A protein surface that mixes acidic side chains, nonpolar patches and exposed backbone poses a chemical problem: a binder must displace water from it while compensating the polar groups it buries. The site considered here, on the sulfur carrier protein TusA from Gammaproteobacteria, is such a surface, and the binder is a nanobody. All structures and outcomes below are computed rather than measured, so real binding may differ.

Target sequence: MSIEVDHILDAKGLFCPEPVMLLHNVVRDMATGEVVQVLATDPSTQRDIPKFCQFLGHELLQQDAADGNYRYWLRKRDAQ

Starting nanobody: QVQLQESGGGLVQPGSSLRLSCAASGFDFSWRRMHWVRQAPGKGPEWVSSINALGYTTNYATSVKGRFSISRDNPSKTLYLQMNSLRPEDSAVYYCARIITFYTAYGRREETYRGQGTQVTVSS

Here is the predicted structure of the unmutated complex.
């Protein structure tokens, strides 16, 4: 494990918009600086999760993909 | 590798105070919510307290509220638990912990990463 996580969101088997809707709820409950790992199988998350981070000002630390499985590591930042 | 090392426990009389310390390494301590958890013999783990990364949002179990105070020193990567007015029911092994929360569409669960613990025994 290369990135320390505080939260893990299992969104495998879910389709747009559900993975991002769940991610909003998880991030709202996180403290600033905490990290969530997102597990997904919907290829639209490859566009949607980076956009989520960009729009809300959160840090996308890493992402990868293999065999229809996608992983994302996000650090919560304050809006400022 | 995450490492947590608790210290400061001991054998004390009811009404006494103790201050526990936890030395942390191997992770970004100043960015993480931290917890104290305790476990009495023959019982499951009991959550005691938490503190946010910056150190000003604290939470306590009802059984310790008003008697225990959690704090942290981010430069030294150290977590503290000040325990006042100790009671025999506070006797337990105390662990500092990181807690990872797992979320699905159906609910959430937690997984706890802790050190070896420090024994607190309160008896007359």
């Amino acid at each position: 494990m290369s990135i320390e996580v505080d939260h893990i969101l299992d969104a495998k088997g879910l389709f747009c918009p559900e993975p991002v809707m769940l991610l909003h709820n998880v991030v709202r409950d996180m403290a600033t600086g905490e990290v969530v790992q997102v597990l997904a199988t919907d290829p639209s998350t490859q566009r949607d999760i980076p956009k989520f981070c960009q729009f809300l000002g959160h840090e996308l630390l890493q992402q990868d993909a293999a065999d229809g499985n996608y992983r994302y590591w996000l650090r919560k930042r304050d809006a400022q | 590798q995450v490492q947590l090392q608790e210290s400061g426990g001991g054998l004390v009389q009811p009404g006494s105070s103790l201050r526990l310390s936890c030395a942390a390494s191997g992770f970004d301590f100043s960015w993480r919510r931290m917890h104290w958890v305790r476990q009495a013999p023959g019982k499951g783990p009991e959550w005691v307290s938490s503190i946010n990364a910056l150190g000003y949002t604290t939470n306590y179990a009802t059984s310790v509220k008003g008697r225990f105070s959690i704090s942290r020193d981010n430069p030294s990567k150290t977590l503290y638990l000040q325990m006042n007015s100790l009671r025999p029911e506070d006797s337990a092994v105390y662990y500092c912990a990181r807690i990872i929360t797992f979320y699905t569409a159906y609910g959430r669960r937690e997984e706890t990463y802790r050190g070896q613990g420090t024994q607190v025994t309160v008896s007359s």

Residues are numbered sequentially along each chain, not by an antibody scheme. Each design is made from, and compared with, the best so far, called the working design.

## Design 1: A53V

Binder A53, in CDR2, has no steady contact with the target. In mutant A53V, predicted binding is preserved. The valine only grazes target E34, while binder W31 loses contact with target R77. The added bulk probably buries too little surface to matter, and alanine stays.

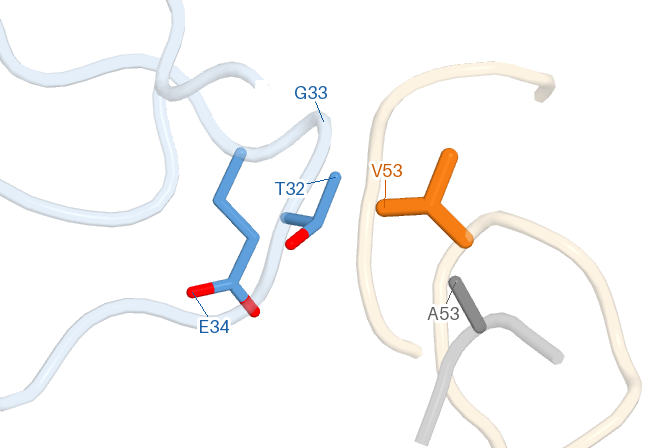
A53V, with the old side chain in gray, the new one in orange, and target T32, G33 and E34 in blue. In every panel, a dashed line is a polar contact in that particular model; the discussion ignores those that don't recur across predictions.

## Design 2: Y103K

Binder Y103, in CDR3, lies against target H7, L9 and V26, hydrogen bonds to H7, and pairs its backbone with I8 and D10. Carrying Y103K, the nanobody is predicted to bind more weakly than the working design. It cannot be placed reliably on the target. A charged lysine probably suits this largely nonpolar patch poorly, and the edit is dropped.

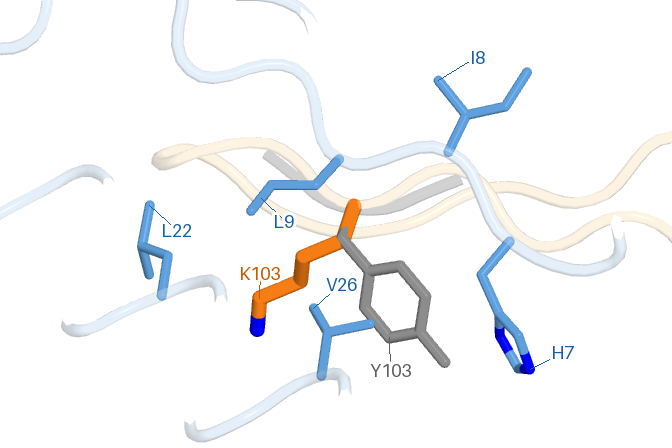
Y103K, with target H7, I8, L9, L22 and V26.

## Design 3: W31E and T101P

Binder W31, in CDR1, rests against target G33, R75 and R77, while T101, in CDR3, pairs its backbone with target D6 and I8. Modelled engagement of the target by the W31E/T101P variant is essentially unchanged.

E31 now touches target S2. Proline, which has no amide hydrogen, keeps the bond to I8 but loses that to D6. Binder F102 and A105 gain contacts with target D10 and L14, respectively, while binder F27 and R98 release target E4. These shifts may cancel out, and neither edit is carried forward.

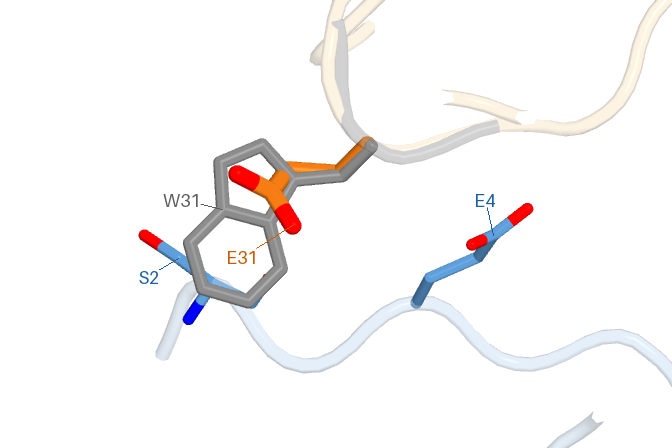
W31E near target S2 and E4, with the old binder laid onto the new pose.

## Design 4: R33Y

Binder R33, in CDR1, lies against target E34 and forms a salt bridge with it. After R33Y, the binder is expected to lose affinity. Its position on the target becomes uncertain, but a neutral tyrosine cannot replace the charge pair, which is a likely cause. Arginine stays.

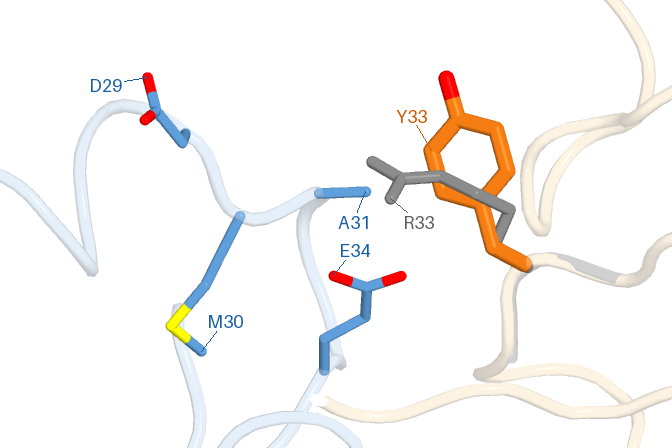
R33Y laid onto the earlier design's pose, with target D29, M30, A31 and E34.

## Design 5: G26Y and I100Q

Binder G26, in CDR1, just brushes target E4, and I100, in CDR3, sits against target D6 and I8. The predicted effect of G26Y with I100Q is to weaken binding, and no dependable arrangement emerges. Losing glycine's flexibility or putting a polar amide beside I8 could each be responsible. Both edits are set aside.

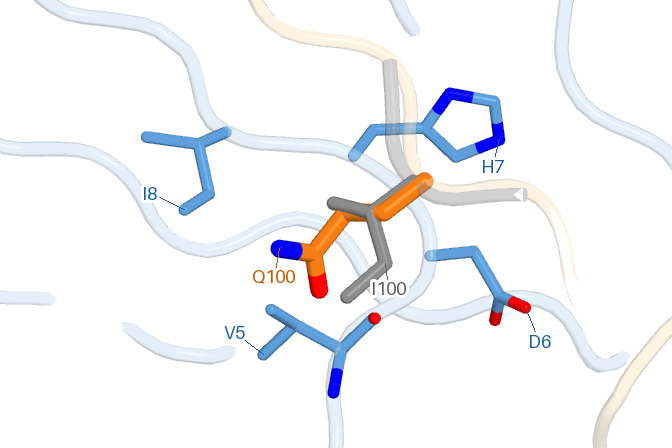
I100Q, with target V5, D6, H7 and I8.

## Design 6: N52Y

Binder N52, in CDR2, makes no lasting contact with the target. In mutant N52Y, predicted binding is enhanced.

The tyrosine reaches target A31, and nearby contacts rearrange. Binder R33 gains a hydrogen bond to the backbone of target D29. Target E4 bonds to the backbone of binder D28 and trades its backbone bond with binder R32 for a salt bridge. Binder F27 and W31 lose touch with target E4 and R77, respectively. The ring probably helps by covering surface beyond asparagine's reach. This becomes the working design.

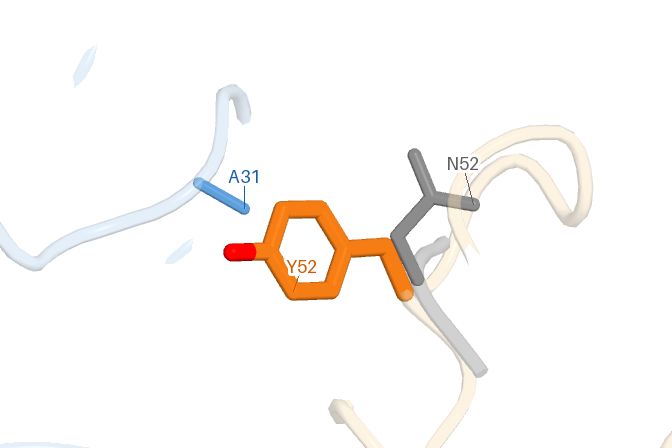
N52Y beside target A31.

## Design 7: F102I

Binder F102, in CDR3, leans on target I8. Carrying F102I, the nanobody is predicted to be a stronger binder. Isoleucine keeps the I8 contact and binder I100 gains one with target H7, although binder R33 no longer lies closely against target E34. A β-branched side chain favors extended backbone, which may suit a segment paired with a target strand. The edit is kept.

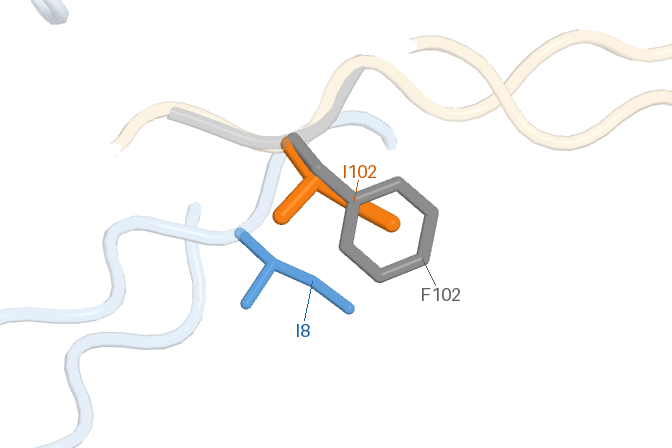
F102I beside target I8.

## Design 8: R32H

Binder R32, in CDR1, forms salt bridges with target E4 and D6 but sits near the like charge of target R75. Computed engagement by the R32H variant holds at about the same level. Histidine touches both acids and hydrogen bonds to D6, while binder R98 takes over the salt bridges. That handover may explain the tolerance. The working design retains R32.

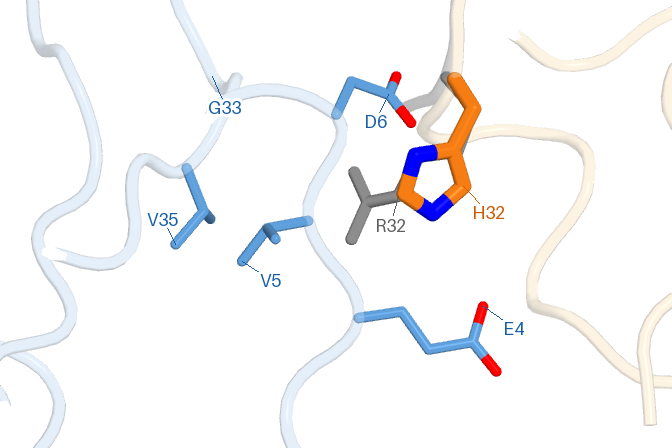
R32H, with target E4, V5, D6, G33 and V35.

## Design 9: R33K and A105F

Binder R33 pairs with target E34, and A105, in CDR3, touches target L14. After R33K and A105F, the binder is expected to show a large loss in affinity, and its placement is unreliable. Lysine keeps the charge but lacks arginine's reach and hydrogen-bonding geometry, while phenylalanine may crowd L14. The two effects cannot be separated, and neither edit is kept.

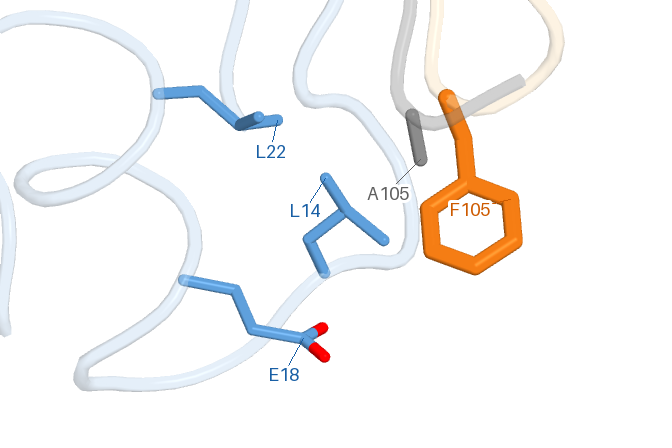
A105F, with target L14, E18 and L22.

## Design 10: R33H

Here binder R33, the salt-bridge partner of target E34, changes alone. The predicted effect of R33H is to weaken binding greatly. There is no trustworthy structure to inspect, but histidine is shorter and mostly neutral. As with tyrosine, the result suggests that E34 needs a long, positively charged partner. Arginine remains.

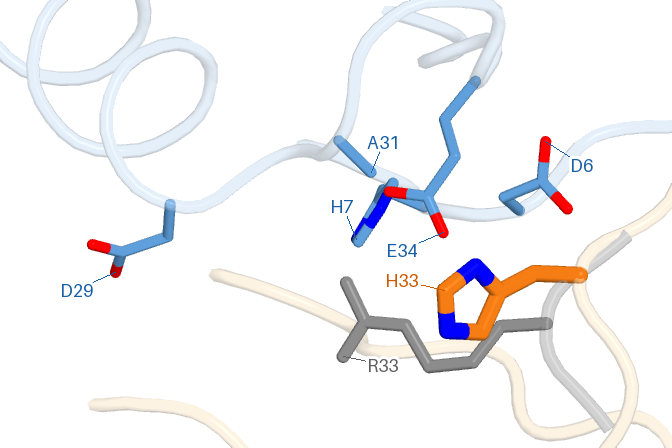
R33H, with target D6, H7, D29, A31 and E34.

## Design 11: R98Y

Binder R98, in CDR3, hydrogen bonds to the backbone of target V5. In mutant R98Y, predicted binding is diminished. Tyrosine finds no stable partner. Binder R32 picks up the V5 backbone but loses its close fit against target D6, and binder I100 parts from target H7. A flexible, positive side chain probably suits this acidic loop better, and R98 stays.

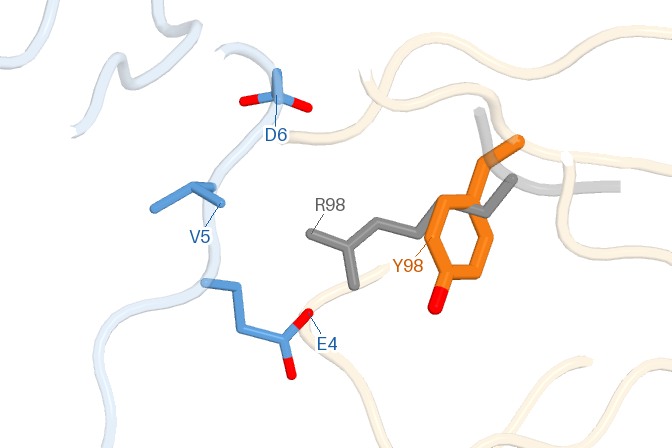
R98Y, with target E4, V5 and D6.

## Design 12: D28S

Binder D28, in CDR1, hydrogen bonds to target E4 through its backbone. Carrying D28S, the nanobody is predicted to bind far more strongly. Serine keeps that bond and adds one from its hydroxyl to E4. The likely benefit is twofold: a negative charge disappears from beside an acidic residue, and a hydrogen-bond donor takes its place. The edit joins the working design.

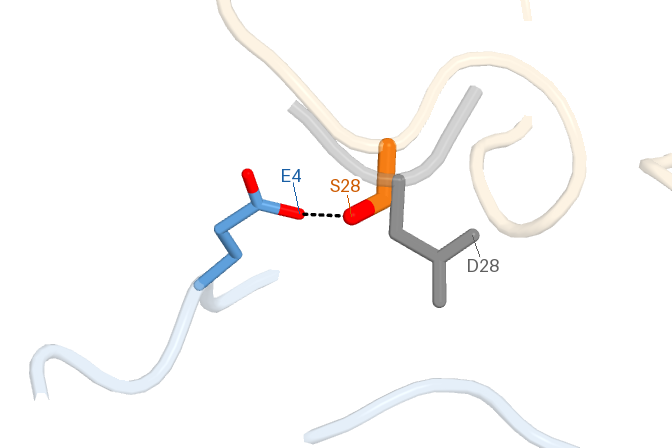
D28S beside target E4.

## Design 13: W31L and T101P

In the working design, binder W31 no longer holds a steady contact, while T101 still pairs with the backbone of target D6 and I8. Modelled engagement by the W31L/T101P variant intensifies.

Leucine lightly touches D6. Proline gives up the D6 bond, keeps the I8 bond and settles against target H7, while binder R32 regains its bond to the backbone of target E4. Proline may stiffen the loop usefully, but it brings no net gain alongside W31E in design 3, so neither edit can take sole credit. Both are carried forward.

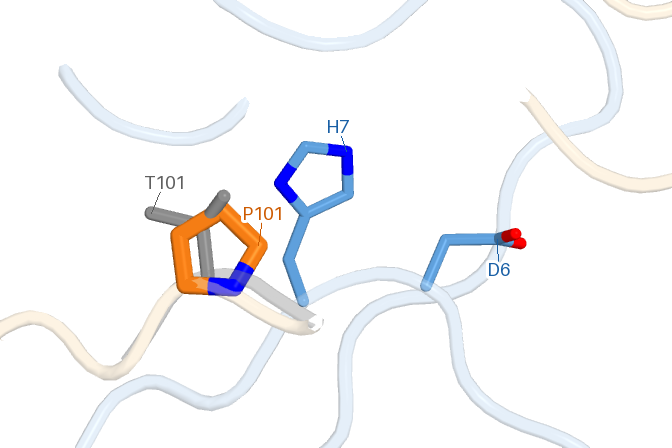
T101P, with target D6 and H7.

## Design 14: S28T

Binder S28 bonds to target E4 through both backbone and side chain. After S28T, the expected affinity is on a par with the working design. Threonine makes the same bonds, although binder R32 loses its hold on the E4 backbone. The shared hydroxyl appears to matter more than the extra methyl group. Serine stays.

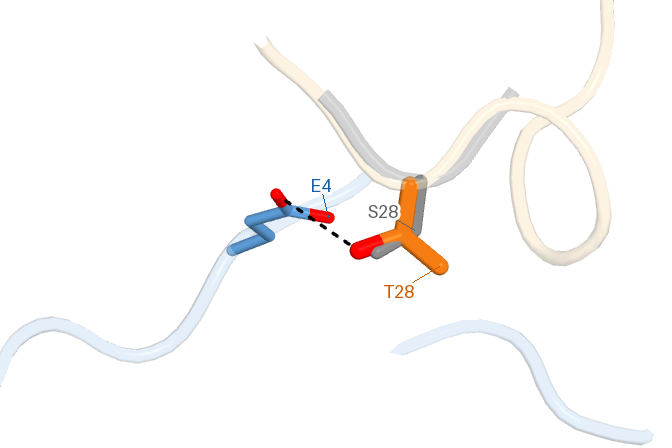
S28T beside target E4.

## Design 15: Y52R

Binder Y52 covers target A31. The predicted effect of Y52R is to weaken binding. Arginine still reaches A31, but binder R32 and R33 lose their bonds to the backbone of target E4 and D29, respectively. Reach alone thus seems insufficient, and the neutral ring may also help position the neighboring loop. Tyrosine is retained.

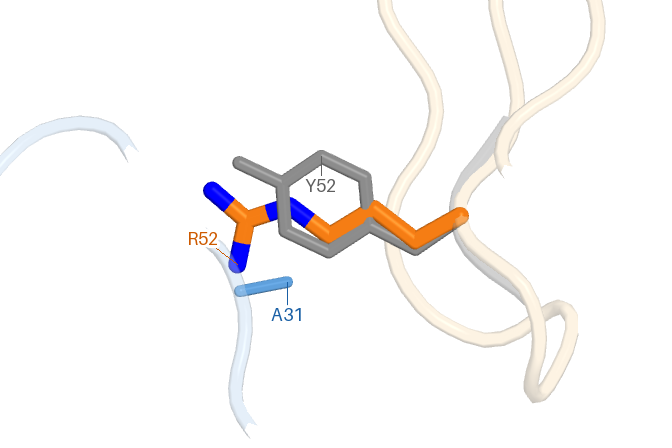
Y52R beside target A31.

## Design 16: Y103I

Binder Y103 still touches target H7, L9 and V26, with hydrogen bonds to H7 and to the backbone of I8 and D10. In mutant Y103I, predicted binding is preserved. Isoleucine lets go of H7 but keeps the backbone pairing and the contacts with L9 and V26. Set beside the lysine result, this suggests that nonpolar bulk matters more here than the ring or its hydroxyl. The working design keeps tyrosine.

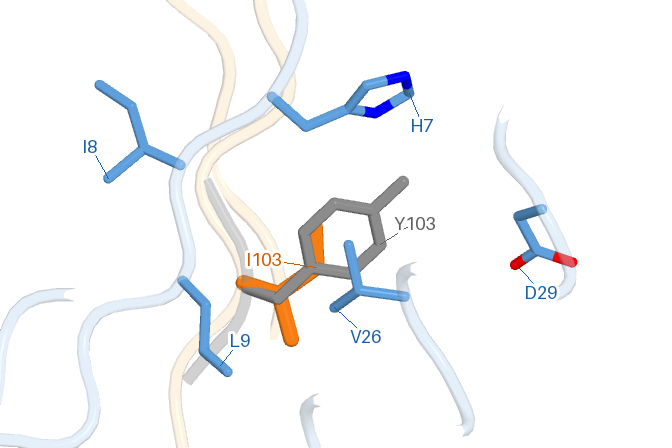
Y103I, with target H7, I8, L9, V26 and D29.

## The resulting design

The best design of the series carries D28S, W31L, N52Y, T101P and F102I, and is predicted to bind far better than the starting nanobody.

Final sequence: QVQLQESGGGLVQPGSSLRLSCAASGFSFSLRRMHWVRQAPGKGPEWVSSIYALGYTTNYATSVKGRFSISRDNPSKTLYLQMNSLRPEDSAVYYCARIIPIYTAYGRREETYRGQGTQVTVSS

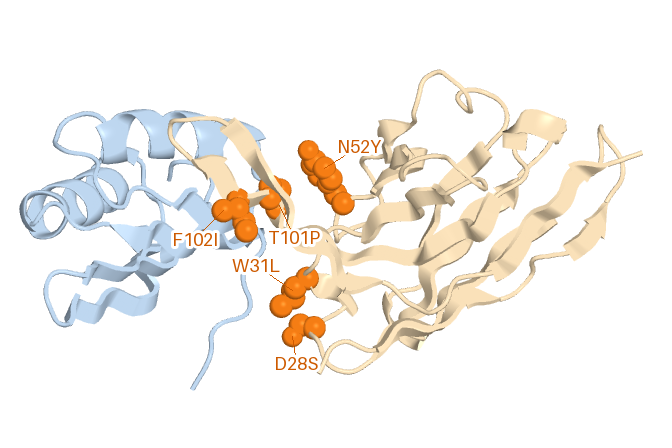
The whole final complex, with the target in pale blue, the binder in pale orange, and side chains that differ from the start as orange spheres.

## What the target wants

The predictions favor a CDR3 that pairs its backbone with the target strand from H7 to D10 and presents largely nonpolar side chains: isoleucine at binder positions 100 and 102, and tyrosine or isoleucine at 103. Proline at 101 is favored together with leucine at 31. In CDR2, tyrosine at 52 is the best tested partner for target A31.

Around these contacts, the target's acids call for positive charges and hydrogen-bond donors. The predictions favor arginine at binder position 33 for target E34, arginine at 98 for the backbone of target V5, and serine or threonine at 28 for target E4. Binder position 32 accepts arginine or histidine, and 53 accepts alanine or valine.

On the same evidence, a binder should avoid aspartate at 28, a ring in place of arginine at 33 or 98, arginine at 52, and lysine at 103. G26Y with I100Q, and R33K with A105F, are disfavored as pairs, although their separate effects remain unknown.